# Minibinder mutations against a bacterial cupin type-1 domain-containing protein

The target was a bacterial cupin type-1 domain-containing protein.

Target sequence: MTKCWRFLPGLVATLVAFPATMVAQSDQTWATYITEEQWQTVNELPGVDRQIVSRDIGALNLSVGIIHRGATGQAQEGRAGGGGGAGALPPAQSCGVTDSDRESGASGIMHLHQTETYVVVSGSGTLVTGGEILNGRASGPESTVTTTLNGPSCSGQIVGDWVSKHVKEGDIIIMPAGTPHGWLEVPVHVDYLSVRPDPDRVLPDDYINPALGDDFEMRTPQSPE

Starting binder sequence: MTIEELEKYPLFKNPKMREILESVRSMNDGSKEIALELMEELAEIQKAGGTPKELRDVAEVYLFQNPGINLSFYDDLFNFLFSEEAEEDLG

All structures and binding outcomes here were computed, and none was measured experimentally.

## The faces of binder helices 4 and 5

Round 1 mutated phenylalanine 64 to lysine, and the modelled complex appeared far less stable than with the starting design. In helix 4, Phe64 had nestled among target Ile109, Ala138, Ser139, Val145 and Ser153 through Ser155. The variant could not be placed reliably, probably because this largely uncharged pocket suits a charged amine poorly.

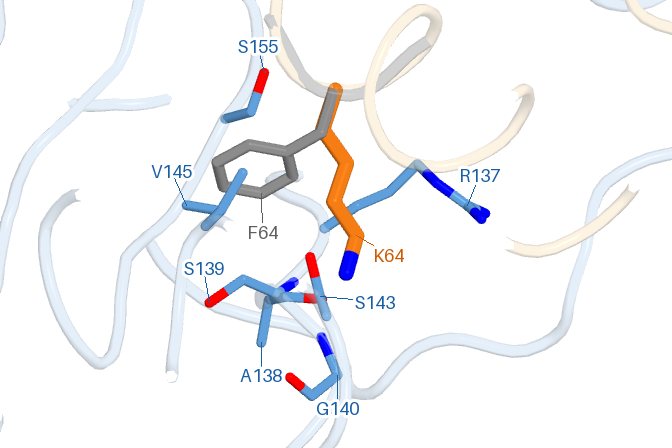
Phenylalanine 64 to lysine, overlaid on the earlier pose near target Ala138, Val145 and Ser155, with the old side chain gray, the new one orange and target residues blue. Only one of the repeated predictions is pictured each time, with dashes for its possible hydrogen bonds; the text counts only contacts that most of the models share.

Once phenylalanine 78 was changed to leucine in round 2, the binder was predicted to grip far more loosely. The helix 5 ring had rested against target Leu89 and Pro90. The variant had no dependable binding position, so contacts could not explain the loss.

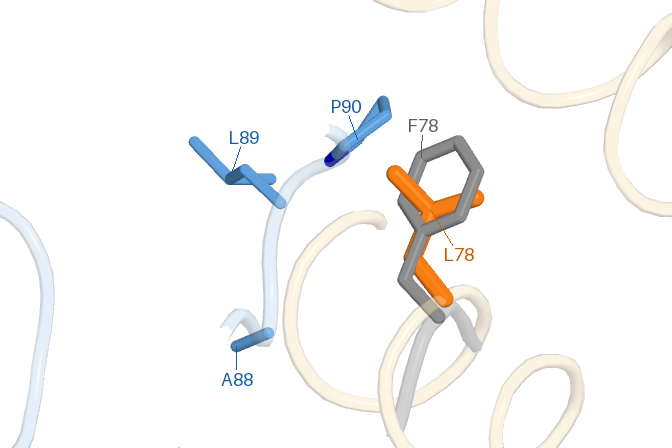
Phenylalanine 78 to leucine, overlaid on the earlier pose beside target Ala88, Leu89 and Pro90.

In round 3, glutamine 65 to tyrosine presumably made the binder superior, and it became the working design. Gln65, in helix 4, had offered only a backbone hydrogen bond to target Arg69. Tyrosine kept that bond, lay against target Asp49, Ile109, Val145 and Leu149, and hydrogen-bonded to Asn150. A ring with a polar tip seemed well matched to this mixed surface.

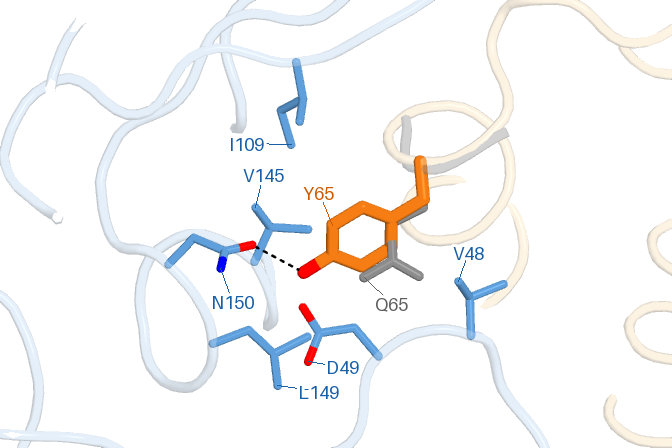
Glutamine 65 to tyrosine, with target Asp49, Ile109, Val145, Leu149 and Asn150.

Round 4 combined tyrosine 65 to tryptophan with leucine 71 to methionine, which pushed predicted binding downward. Trp65 reached target Val48 but gave up Val145, Leu149 and the Asn150 hydrogen bond, while Met71 in helix 5 newly met target Leu89. Losing the hydroxyl may have mattered, but neither mutation was tested alone.

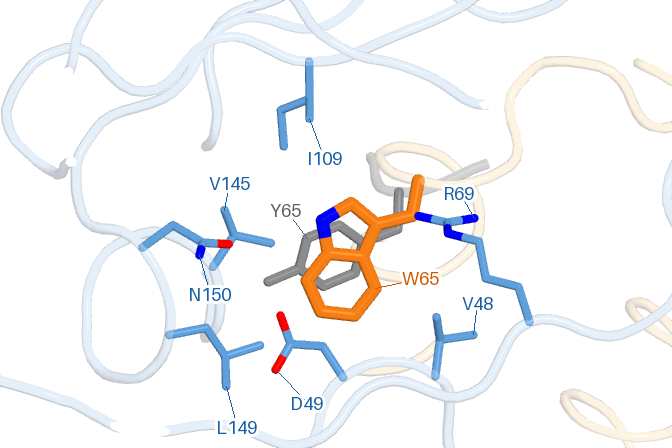
Tyrosine 65 to tryptophan, with target Val48, Asp49, Ile109 and Asn150.

Round 5 tested phenylalanine 78 to histidine, with a strongly favorable computed effect, and the mutation was kept. His78 made no lasting contact where phenylalanine had covered target Ala88 through Pro90. The binder repositioned, bringing its Glu33, Glu60 and Val61 against target Ala71, Ser143 and Leu149, respectively, while losing other contacts, including a hydrogen bond from its Tyr62 to target Gly47. The gain may have come from this rearrangement, though local contacts did not explain why histidine and leucine differed so much.

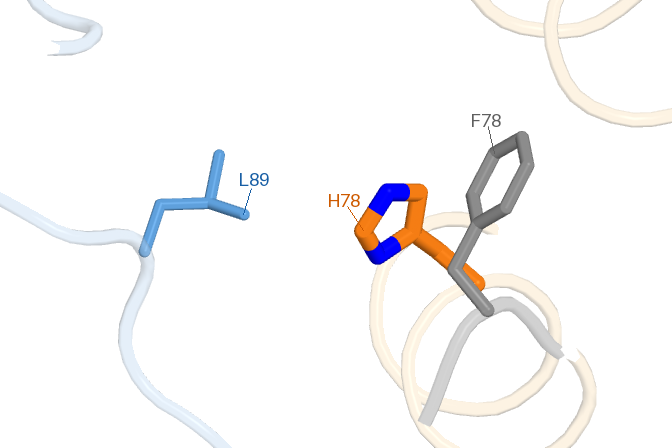
Phenylalanine 78 to histidine near target Leu89, with the old binder overlaid on the new pose.

## Around the loop joining helices 4 and 5

With asparagine 66 changed to glutamine in round 6, the modelled complex appeared far less stable than the working design's. Asn66, in the loop, had hydrogen-bonded to target Arg69. No trustworthy placement emerged for the longer amide, suggesting that reach mattered as well as chemistry.

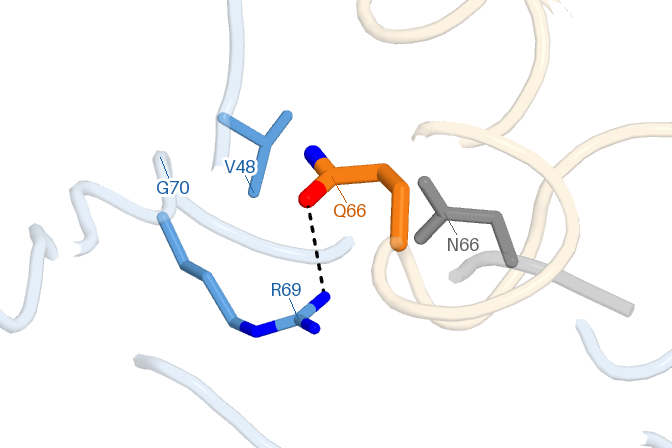
Asparagine 66 to glutamine, with target Val48, Arg69 and Gly70.

After tyrosine 62 to phenylalanine in round 7, the binder was expected to hold the target more tightly, and this change was carried forward. Tyr62, in helix 4, had leaned on target Gly47 and Val48. Phenylalanine only grazed Val48, but binder Val61 gained contact with target Val145. The hydroxyl had already lost its hydrogen bond, so removing it may have let the helix settle better.

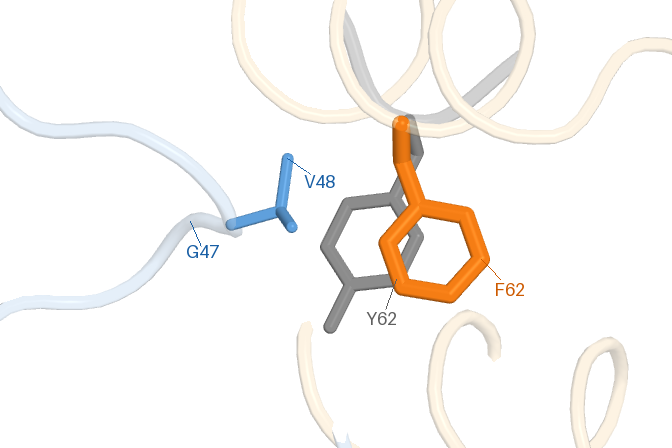
Tyrosine 62 to phenylalanine, beside target Gly47 and Val48.

In round 8, proline 67 to aspartate presumably made a far inferior binder. The loop proline had fitted against target Ser107, Gly108, Ser155 and Gly156, with a backbone hydrogen bond to Arg79. Aspartate formed a salt bridge with target Arg137 but lost Ser107, Gly108 and Arg79, and the binder moved. The charge pair apparently could not replace proline's compact, rigid fit.

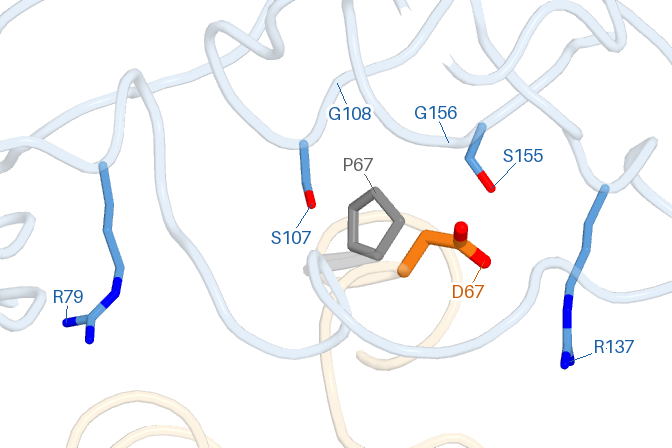
Proline 67 to aspartate, with target Ser107, Gly108, Arg137, Ser155 and Gly156.

Round 9, tyrosine 74 to arginine in helix 5, left predicted binding essentially unmoved and was not adopted. Arginine retained contact with target Leu89, lost Arg79 and brought a positive charge near Arg137. Binder Asp75 traded its salt bridge with target Arg137 for a hydrogen bond to the Ala88 backbone, so gains and losses may have cancelled.

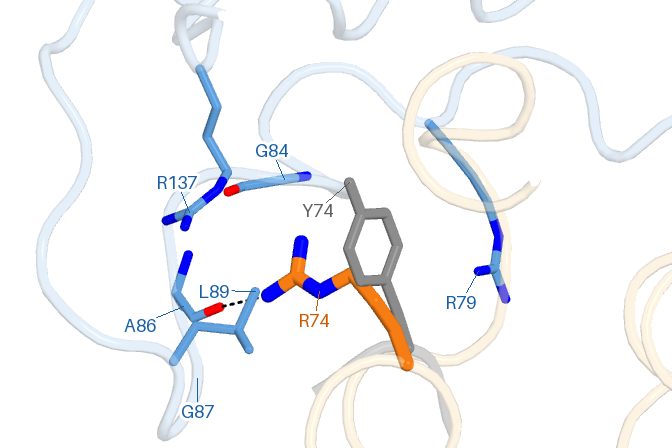
Tyrosine 74 to arginine, with target Arg79, Leu89 and Arg137.

Round 10 tested tyrosine 65 to threonine, whose computed effect was strongly unfavorable. Tyrosine had by then been covering target Val48, Asp49, Arg69 and Ile109 and hydrogen-bonding to Asp49 and Asn150. Threonine bonded only to Arg69, and was probably too short to fill the site or deliver its hydroxyl to the same partners.

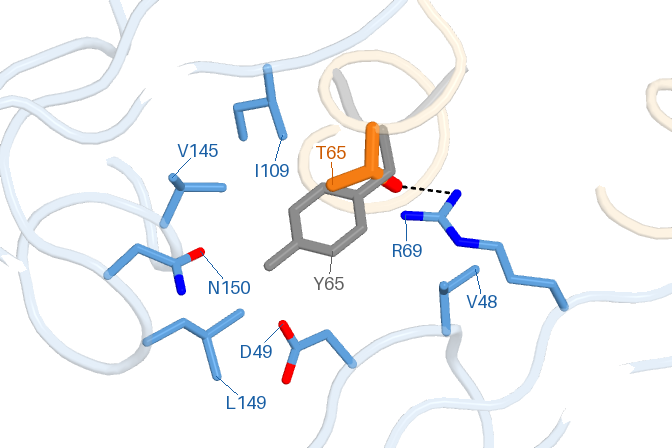
Tyrosine 65 to threonine, with target Val48, Asp49, Arg69, Ile109 and Asn150.

## The helix 4 pockets and their surroundings

Carrying both aspartate 57 to alanine and phenylalanine 64 to serine, the modelled complex of round 11 appeared far less stable. Binder position 57, in helix 4, only brushed target Thr144 before and after. Ser64 kept the backbone hydrogen bond to target Ser155 but left the pocket empty, and the binder shifted. That vacancy was the likelier cause, although the mutations were not separated.

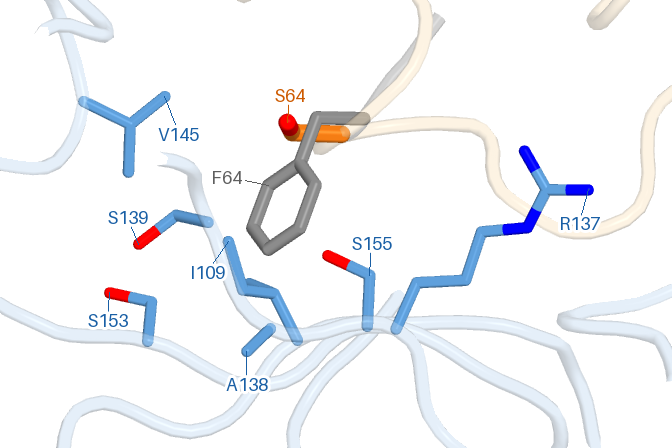
Phenylalanine 64 to serine, with target Ala138, Ser139, Val145, Ser153 and Ser155.

With phenylalanine 64 changed to leucine in round 12, the binder was predicted to grip about as tightly as the working design, which stayed in place. Leucine lost target Ala138, Ser153 and Cys154 but preserved contact with Ser139, Val145 and Ser155, including the backbone bond. Together with the lysine and serine variants, this suggested a need for nonpolar bulk, though not necessarily a ring.

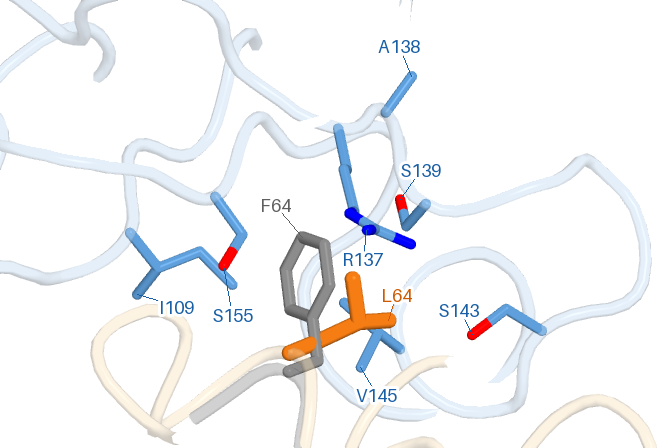
Phenylalanine 64 to leucine, with target Ala138, Ser139, Val145 and Ser155.

In round 13, proline 67 to glutamine plus phenylalanine 82 to histidine presumably left the binder far inferior. Gln67 hydrogen-bonded to target Ser155 and Gly156 but, like aspartate, lost Ser107, Gly108 and Arg79 as the binder moved. His82 gave up only a faint touch on target Gly87. The resemblance to round 8 implicated the loss of proline without isolating it.

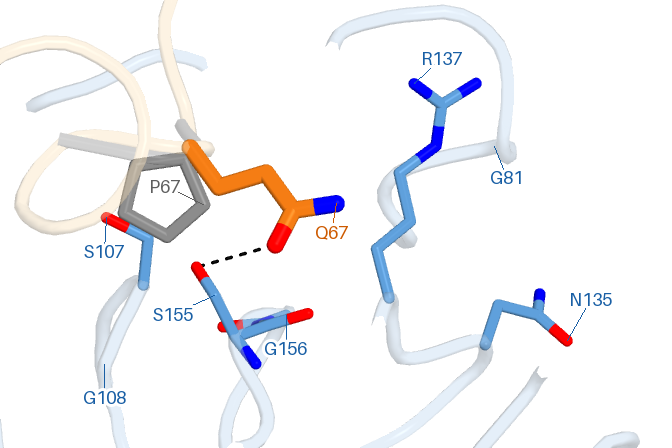
Proline 67 to glutamine, with target Ser107, Gly108, Ser155 and Gly156.

Tyrosine 65 to arginine, in round 14, drove predicted binding sharply downward. Arginine formed salt bridges with target Asp49 and Glu116 and still bonded to Asn150, but it lost Val48 and placed its charge near target Arg69 and Arg196. Repulsion and the missing ring probably outweighed the new charge pairs.

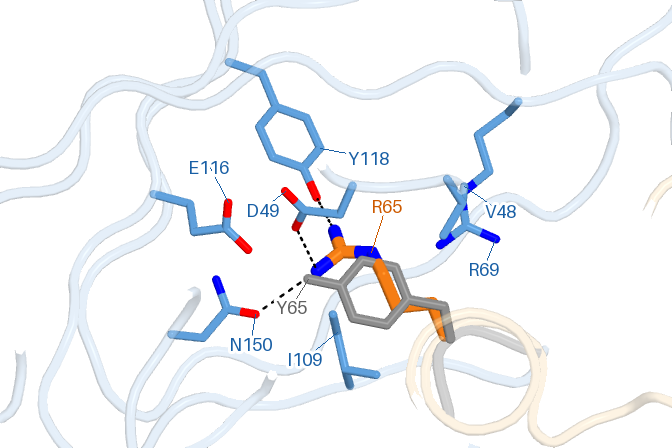
Tyrosine 65 to arginine, with target Asp49, Arg69, Glu116 and Asn150.

## Helix 3 and the periphery

Round 15 paired isoleucine 34 to asparagine with glutamate 41 to glutamine, both in helix 3. The computed effect was neutral, and neither was kept. Asn34 only skimmed target Ala71 and Thr72, whereas isoleucine had rested on Thr72. Gln41 preserved the hydrogen bond to the target Gly47 backbone, which apparently did not require a charge.

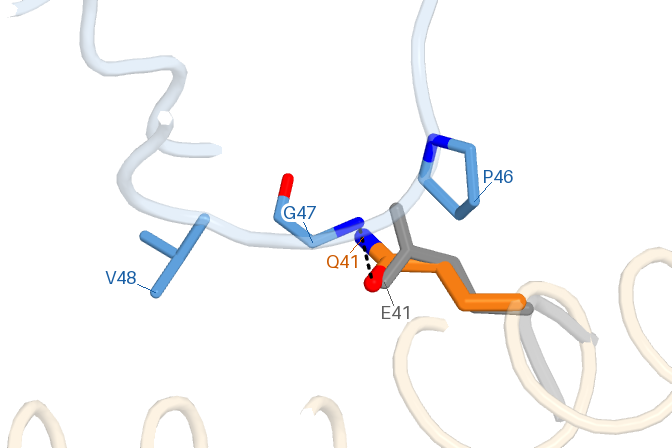
Glutamate 41 to glutamine, with target Pro46, Gly47 and Val48.

Carrying glutamate 41 to aspartate and aspartate 75 to glycine, the modelled complex of round 16 appeared more stable, and both entered the working design. Asp41 kept the bond to target Gly47 and added contact with Pro46. Gly75, in helix 5, surrendered the salt bridge to target Arg137. As the binder resettled, its Glu37 hydrogen-bonded to the target Gly70 backbone, and its Tyr74 and His78 met target Pro90. The closer fit may explain the gain, but neither mutation could be credited alone.

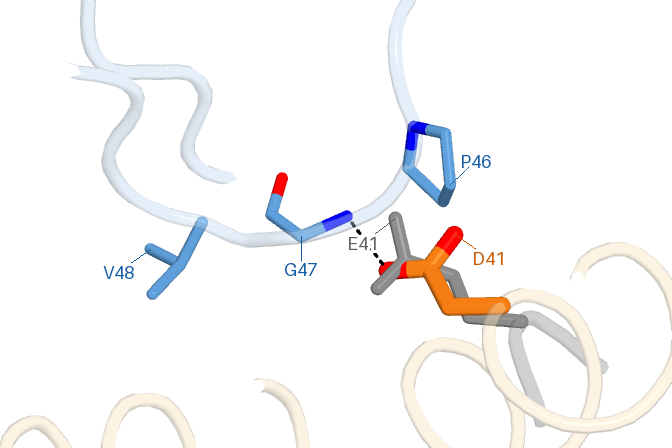
Glutamate 41 to aspartate, with target Pro46, Gly47 and Val48.

Once leucine 11 was changed to isoleucine in round 17, the predicted grip stayed about the same, and leucine was retained. Neither side chain at this binder loop position had sustained contact with the target, consistent with a conservative swap outside the interface.

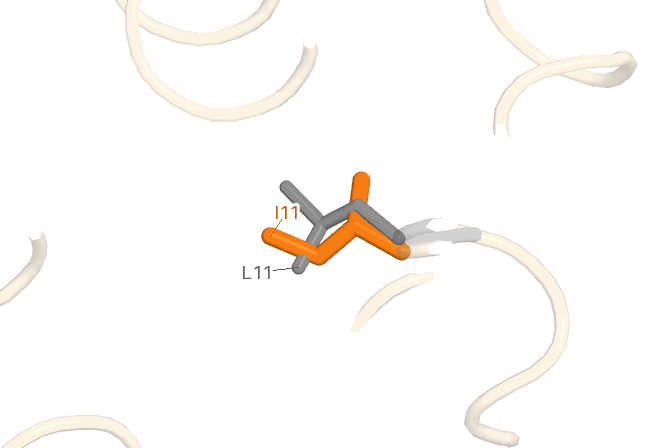
Leucine 11 to isoleucine, with no target residue near enough to be drawn.

In round 18, isoleucine 34 to glutamine presumably left the binder on par with the working design, and it was not adopted. Glutamine exchanged isoleucine's contact with target Thr72 for glancing ones along Gly70 through Thr72, and binder Glu37 lost its bond to Gly70. As in round 15, this edge seemed to tolerate a polar residue.

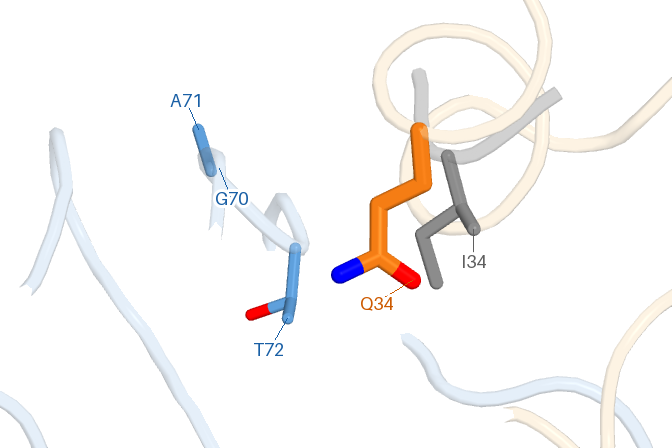
Isoleucine 34 to glutamine, with target Gly70, Ala71 and Thr72.

## What the target wants from a binder

The best design came from round 16 and was predicted to bind far better than the start, with a confidently modelled interface. It carried Asp41, Phe62, Tyr65, Gly75 and His78.

Final binder sequence: MTIEELEKYPLFKNPKMREILESVRSMNDGSKEIALELMEDLAEIQKAGGTPKELRDVAEVFLFYNPGINLSFYGDLHNFLFSEEAEEDLG

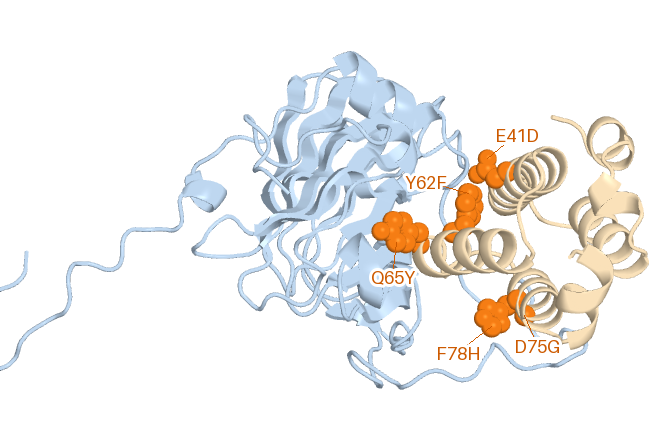
The final complex, with the target pale blue, the binder pale orange and side chains differing from the start as orange spheres.

The predictions placed the core of the interface at binder positions 64 through 67. They favored phenylalanine or leucine at 64 to fill the pocket by target Val145 and Ser155, and tyrosine at 65 to cover Ile109 while bonding to Asp49 and Asn150. In the loop, they favored the short amide of Asn66 facing target Arg69, and rigid Pro67 against target Ser107, Ser155 and Gly156.

Around that core, they preferred phenylalanine at binder position 62, histidine at 78, and Asp41 together with Gly75, while positions 11, 34 and 74 tolerated the changes tried. They argued against leucine at 78, a longer amide at 66, and charged or undersized replacements at 64 and 65. Above all, they disfavored trading a close fit in the core for new salt bridges.